The target was competence protein ComFB from Eubacteriales, possibly a single domain of it. The site was a mostly helical surface that mixed small and hydrophobic side chains with charged ones.

Target sequence: MSSYHNIMEDVVEEQYNAIKDRLDACSCEQCHSDIVALALNNLPPRYISTISGLTFSKVASAKVQFQADVQAALIRAAQIVKQSPRH

Starting minibinder, 93 residues: NEEEEYERIKKEIKELVKDAKEFIKKSPNEENKEQIKSILRLFKELLNIKSLKKMKELIELTIDLIKKAIGYNDKDMIKLLKKFIKKLKKVLN

Backbone model:
């Protein structure tokens, strides 16, 4: 069963949950979704194939480089969402 | 006072930005440059935080992120990353 997946969705969601209490924005489901979507749109996608298990392991080892960019994107997104909340 | 502490912290973060830029200019290793560029972007976002409390909390998270990066074998990177950690911890005092 072949599929492709943007691992940035996983990384951004994981990092959002780790830092959401420090983001100066509401943590409701709508703001969560808005913040994550804005952050993803400001990050390059990282697609993998689930068939390439060895390649997936190499991408996972590089995730530290992405954590700084993901944190920065989430901080910026939270500031934007805080200024224009939809709730 | 709180305003003086906020401005002191911003000044120290600007020095970290300068240190990161100097490393990027001098380093021959493209992988090291890209990692430091990512950290530099994070430092710049910290400067945009308006709340002193939130800035300090995010600085703590930045320290934890950089500590994870220390696991690299490259001596030039470890030296710079330890300098970042030392300066960031000093900011929180």
């Amino acid at each position: 069963m072949s599929s492709y997946h943007n691992i940035m969705e996983d990384v951004v969601e994981e990092q959002y949950n780790a830092i959401k209490d420090r983001l100066d924005a509401c943590s409701c489901e709508q703001c969560h979704s808005d913040i994550v979507a804005l952050a993803l749109n400001n990050l390059p996608p990282r697609y993998i194939s689930t068939i390439s298990g060895l390649t997936f392991s190499k991408v996972a080892s590089a995730k530290v480089q992405f954590q700084a960019d993901v944190q920065a994107a989430l901080i910026r997104a939270a500031q934007i969402v805080k200024q224009s909340p939809r709730h | 006072n709180e305003e003086e502490e906020y401005e002191r912290i911003k000044k120290e973060i600007k020095e970290l930005v300068k240190d990161a830029k100097e490393f990027i200019k001098k380093s021959p290793n493209e992988e090291n440059k890209e990692q430091i560029k990512s950290i530099l972007r994070l430092f710049k976002e910290l400067l945009n935080i308006k709340s002193l409390k939130k800035m300090k909390e995010l600085i703590e998270l930045t320290i934890d992120l950089i500590k994870k990066a220390i696991g690299y074998n490259d001596k030039d990177m470890i030296k710079l990353l330890k300098k970042f950690i030392k300066k960031l911890k000093k900011v929180l005092n």

All structures and effects on binding described here were computed by a predictive model, and none was measured at the bench.

At the start, binder helix 2 lay along target Ala68, Asp69, Gln71 and Ala72, while helix 3 touched the same target helix and reached across to Ile19 and Arg22. Each mutant was built on, and compared with, the best design up to that point, called the template.

The first mutant was Q35H+E45M, both in helix 2. Gln35 had grazed target Gln65, and Glu45 had rested against target Ala72. It ranked lower, so the template stayed. His35 settled against target Val64 and Gln65, Met45 added target Ile75, and binder Asp64 paired with target Arg22. However, binder Leu42 and Glu57 lost their contacts with target Gln71 and Arg22, respectively, so the gains may have cost some of the original fit.

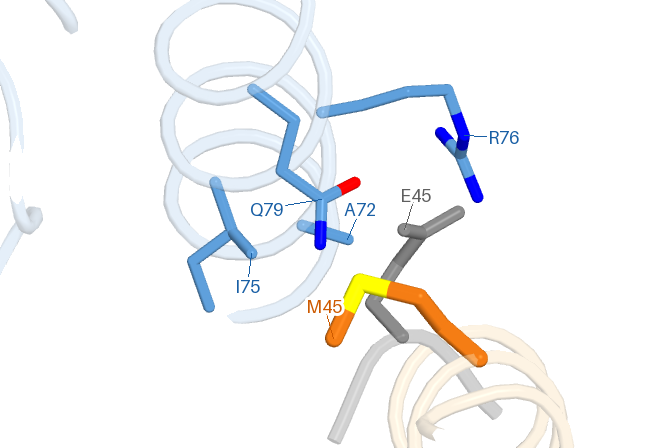
E45M near target Ala72, Ile75, Arg76 and Gln79, with the old side chain in gray, the new one in orange and target residues in blue. The close-ups each come from a single predicted structure, whose polar contacts are dashed; the text follows the consensus of the predictions, so the two can differ.

R41Y+E45D changed the helix 2 arginine that formed a salt bridge with target Asp69, along with the glutamate over target Ala72. This was predicted to be severely damaging, and no reliable binding pose emerged. Tyrosine lacks the positive charge and aspartate has less reach than glutamate, so either could have been responsible.

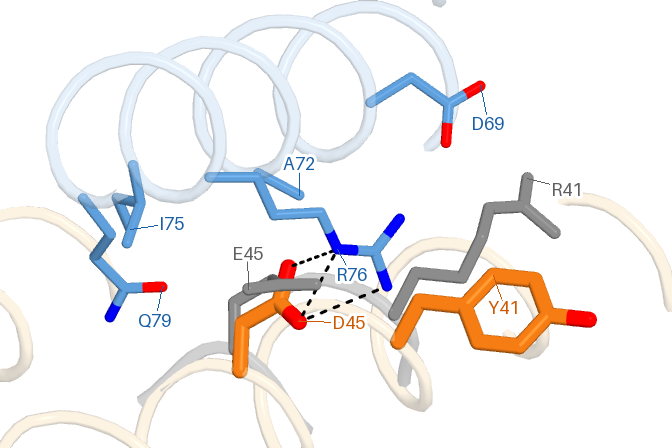
R41Y+E45D beside target Asp69, Ala72, Ile75 and Arg76.

In K33R+I49V, Lys33 of helix 2 had made no lasting target contact, while Ile49, in the following loop, had leaned on target Ile75. The mutant ranked higher and became the template. Arg33 also stayed off the target, Val49 only brushed target Ile75 and Gln79, and binder Lys54 gained contact with target Arg22. A smaller loop residue may have let the helices seat better, though the substitutions were not tested separately.

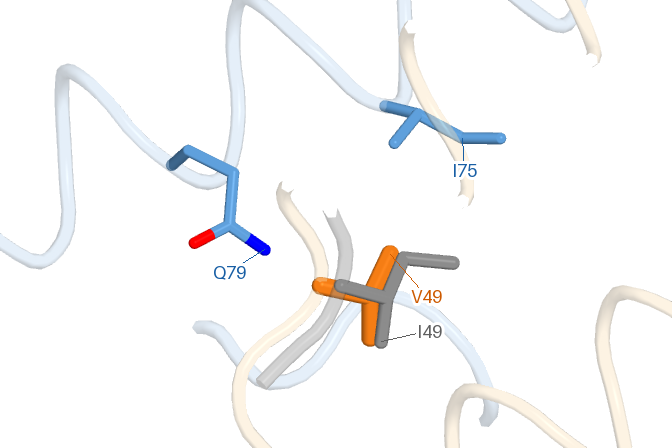
I49V next to target Ile75 and Gln79.

L42F+E45R altered the middle of helix 2. Leu42 had nestled among target Ala68, Gln71 and Ala72, and Glu45 in the new template lay across target Ala72, Ile75 and Arg76. The result was far inferior by the score, with no dependable pose. Phenylalanine may have been too bulky for such a close approach, and arginine may have been repelled by target Arg76.

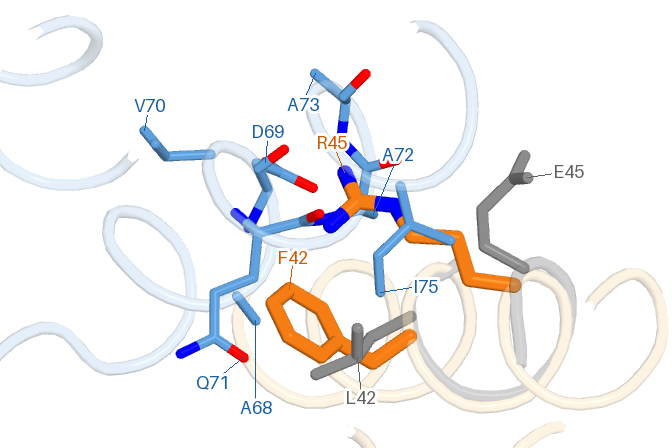
L42F+E45R laid onto the template's pose, near target Ala68, Gln71, Ala72 and Ile75.

E34R+I39R put arginines into helix 2, where Glu34 had skimmed target Gln65 and Ile39 had sat against target Val64. The pair was predicted to be damaging. Arg34 reached target Phe66 but came close to the positive charge of target Arg46. Arg39 only grazed target Ala68, and binder Leu65 lost target Val64. Repulsion and poorer hydrophobic cover probably outweighed a new salt bridge from binder Glu45 to target Arg76.

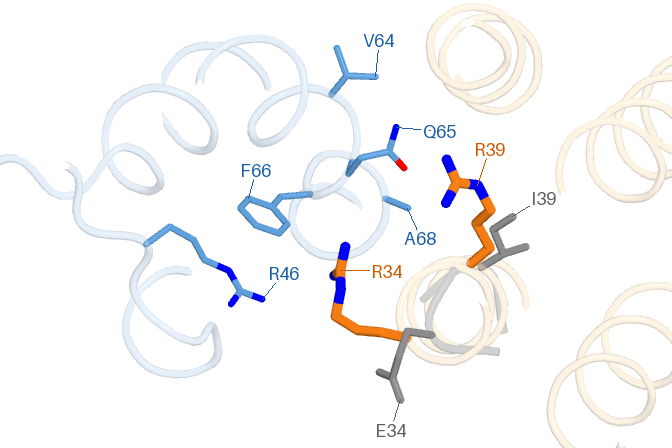
E34R+I39R with target Arg46, Val64, Gln65, Phe66 and Ala68.

N48S+E57F replaced Asn48, lightly touching target Gln79 from the end of helix 2, and Glu57, lying against target Arg22 from helix 3. It ranked much lower. Ser48 hydrogen-bonded to Gln79 and Phe57 still met Arg22, but binder Leu58 and Leu61 lost that arginine, and binder Lys54 lost its hydrogen bond to the backbone of target Asp21. The ring may have crowded its neighbours off this patch.

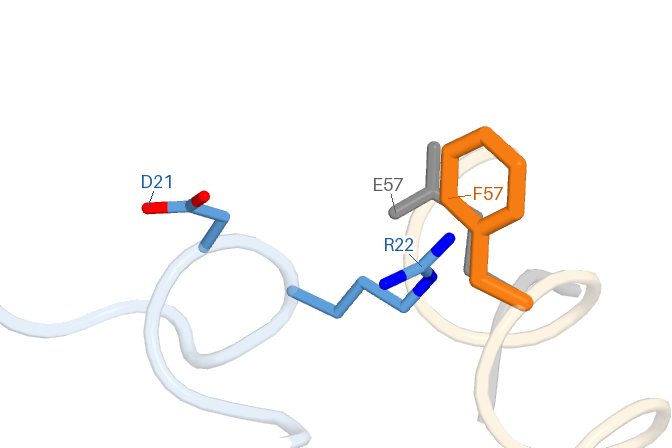
E57F beside target Asp21 and Arg22.

R41A+E45M returned to the salt bridge with target Asp69 and the glutamate spanning target Ala72, Ile75 and Arg76. By the score it was greatly inferior, and the binder could not be placed with confidence. Alanine cannot replace the charge pair, which was a plausible cause, although Met45 had also appeared in an earlier losing mutant.

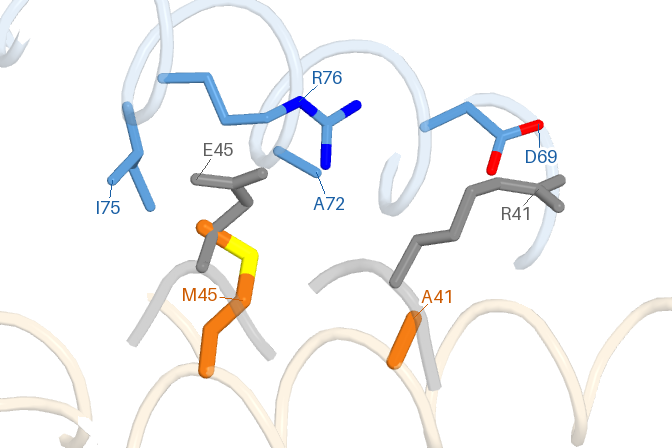
R41A+E45M near target Asp69, Ala72, Ile75 and Arg76.

R41Y+K54R changed the partner of target Asp69 together with Lys54 of helix 3, which had bonded to the backbone of target Asp21 and rested on Arg22. The predicted damage was large, and no trustworthy pose remained. Since K54R preserved its charge, suspicion fell more on the loss of Arg41, without clearing the other substitution.

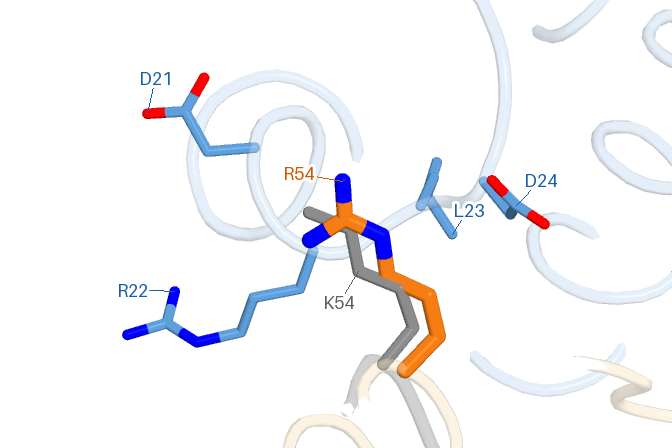
K54R alongside target Asp21, Arg22, Leu23 and Asp24.

K50N+Y72L involved binder loop residues with glancing contacts, Lys50 to target Gln79 and Tyr72 to target Ser61. It was predicted to be tolerated, but was not carried forward. Asn50 brushed target Asp24 and Gln79, and Leu72 brushed target Ala62. Exchanging faint contacts at the rim apparently mattered little.

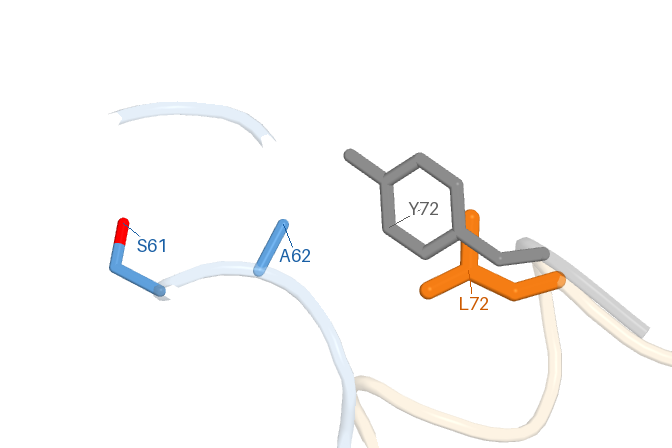
Y72L near target Ser61 and Ala62.

L42A+Y72W shrank the leucine set among target Ala68, Gln71 and Ala72 and enlarged the tyrosine near target Ser61. The mutant ranked far lower and had no convincing pose. Alanine probably left a hollow in the middle of the interface, though tryptophan could have contributed. Taken with the L42F mutant, this suggested that leucine was about the size the spot accepted.

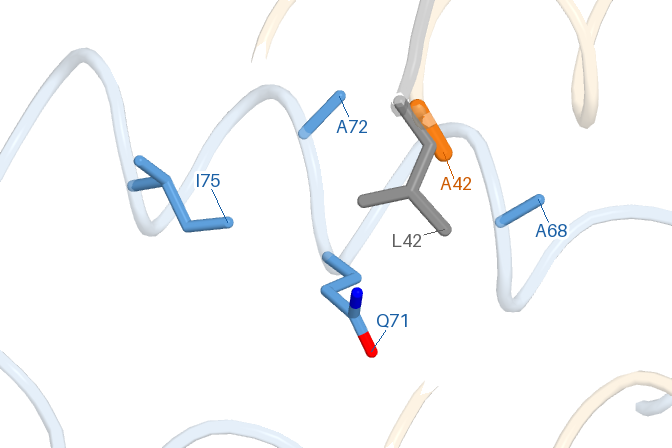
L42A among target Ala68, Gln71, Ala72 and Ile75.

R41K+L58F kept a positive charge opposite target Asp69 and enlarged Leu58, which had touched target Arg22 and Ile75 from helix 3. It was predicted to be strongly damaging. Lys41 made only faint contact with target Asp69 and Ala72, without the salt bridge, suggesting that arginine's reach and shape mattered beyond its charge. Phe58 met target Leu23 and Ile75, while binder Lys54 came away from target Asp21 and Arg22, perhaps displaced by the added bulk.

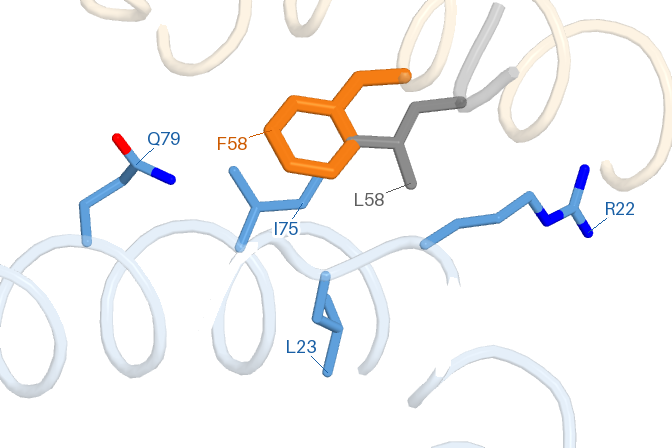
L58F with target Arg22, Leu23, Ile75 and Gln79.

E45F+L65F placed a ring on each contacting helix. Glu45 had covered target Ala72, Ile75 and Arg76, and Leu65 had fitted against target Val64, Gln67, Ala68 and Gln71. This ranked far below the template. With no reliable pose there were no new contacts to read, but the rings may have held the helices too far from the target.

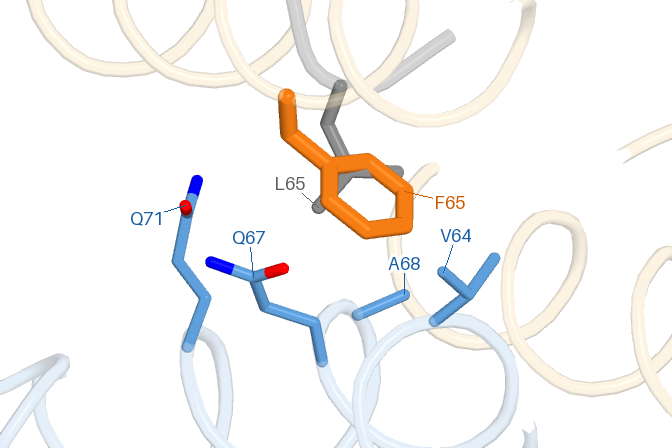
L65F beside target Val64, Gln67, Ala68 and Gln71.

E45I+L58V changed residues that had both touched target Ile75, with Glu45 also reaching Ala72 and Arg76, and Leu58 reaching Arg22. The mutant was markedly inferior by the score, and its placement was uncertain. Isoleucine and valine branch next to the backbone, which suits helices less well, and valine may also have fallen short of the target.

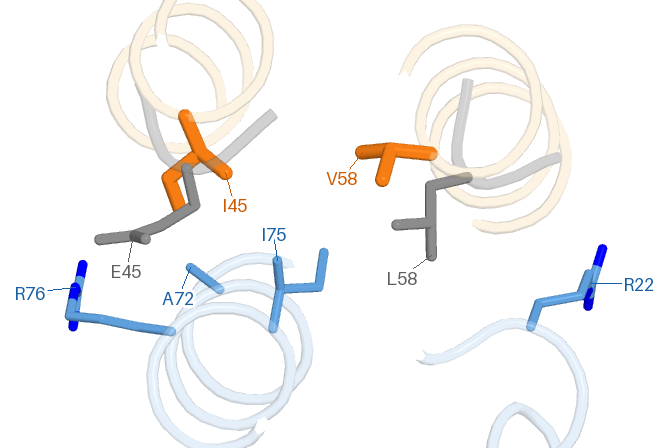
E45I+L58V near target Arg22, Ala72, Ile75 and Arg76.

N1S+D76E altered the binder's N-terminus and helix 4, at positions with no persistent target contact. It ranked about level, and the template was kept. Neither new residue engaged the target, which likely explained the tie. A salt bridge appeared between binder Glu31 and target Lys63 without evident benefit.

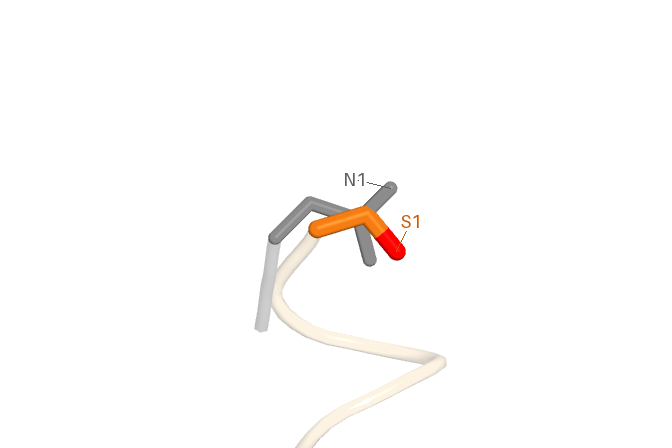
N1S, with no target residue close enough to be drawn.

K50A+T62S trimmed Lys50 in the loop and Thr62 in helix 3, which had only skimmed target Gln79 and Gln71, respectively. It was predicted to be highly damaging and gave no dependable pose. Those slight contacts did not explain so large a drop.

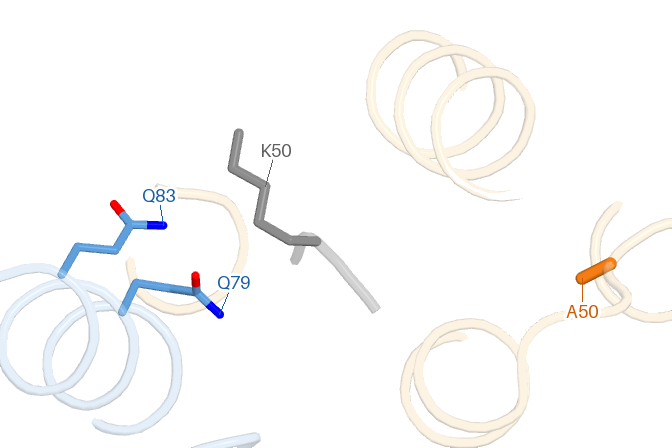
K50A laid onto the template's pose, near target Gln79 and Gln83.

E57M+A69S lay in helix 3, where Glu57 had contacted target Arg22 and Ala69 had contacted target Val64. The substitutions were predicted to be tolerated and were not retained. Both new residues kept those partners, and binder Leu61 added target Gln71. A negative charge at position 57 therefore seemed dispensable, even beside an arginine.

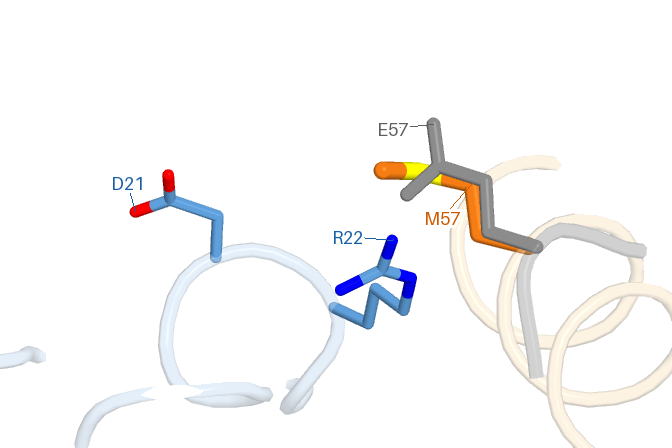
E57M next to target Asp21 and Arg22.

In S38A+K50F, Ser38 of helix 2 had hydrogen-bonded to target Asp69 and the backbone of Gln65, while Lys50 had grazed target Gln79. The score was essentially unchanged, as was the template. Ala38 rested on Gln65 without those bonds, Phe50 brushed target Asp24, Gln79 and Gln83, and binder Glu31 again paired with target Lys63. Either the serine's bonds were worth little or the gains offset them.

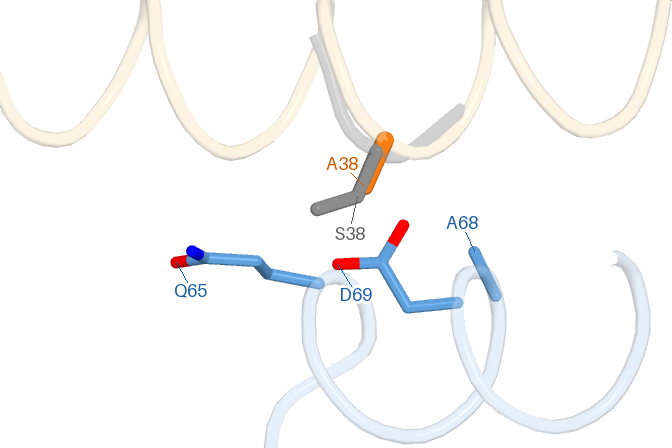
S38A with target Gln65, Ala68 and Asp69.

E57G+Y72Q removed the helix 3 side chain lying on target Arg22 and replaced the loop tyrosine that grazed target Ser61. It was predicted to be advantageous and became the template. The backbone of Gly57 hydrogen-bonded to Arg22, binder Glu60 gained a salt bridge to the same arginine, and Gln72 made no stable contact. Glycine usually costs helix stability, but here it may have made room for the arginine, consistent with the crowding suspected for phenylalanine. A contribution from Y72Q could not be excluded.

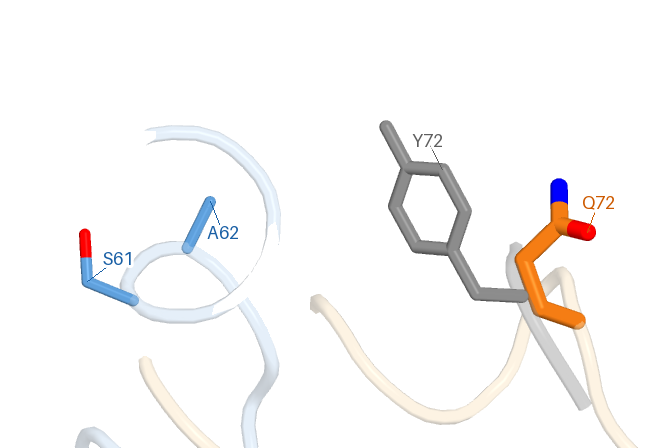
Y72Q near target Ser61 and Ala62.

That mutant was the best design overall. It carried K33R+I49V+E57G+Y72Q, ranked far higher than the start, and had a confidently predicted interface.

Final sequence: NEEEEYERIKKEIKELVKDAKEFIKKSPNEENREQIKSILRLFKELLNVKSLKKMKGLIELTIDLIKKAIGQNDKDMIKLLKKFIKKLKKVLN

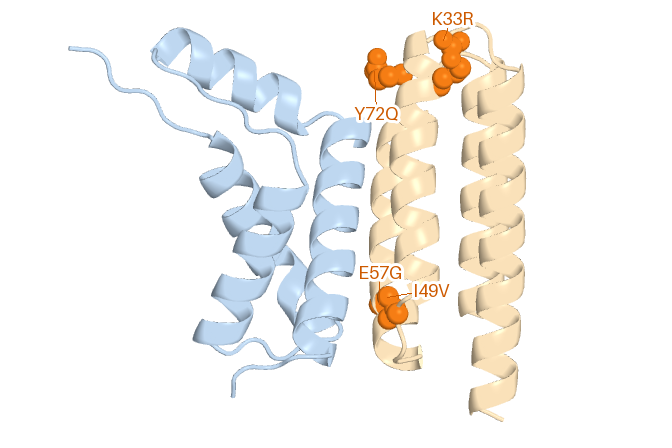
The final complex, with the target in pale blue, the binder in pale orange and the side chains that differ from the start as orange spheres.

For this target, the predictions favored a core of medium-sized aliphatic side chains. Binder Leu42 covered target Ala68, Gln71 and Ala72, Leu58 met Arg22 and Ile75, Leu61 met Ile19 and Arg22, and Leu65 covered Val64, Gln67 and Ala68. Around that core they favored binder Arg41 paired with target Asp69, Glu45 lying across target Ala72, Ile75 and Arg76, and Lys54 bonded to the backbone of target Asp21. The best design also had a compact valine at binder position 49 and left space at 57, with Glu60 supplying the countercharge for target Arg22.

The predictions argued against replacing binder Arg41, even with lysine, replacing Glu45, shrinking Leu42 or Leu58, putting aromatic rings at 42, 57, 58 or 65, and bringing positive charge near target Arg46. Because substitutions came in pairs, each of these warnings was an inference. Binder positions 38, 50, 69 and 72 accepted some variation, although K50A+T62S showed that light contact did not guarantee a change would be tolerated.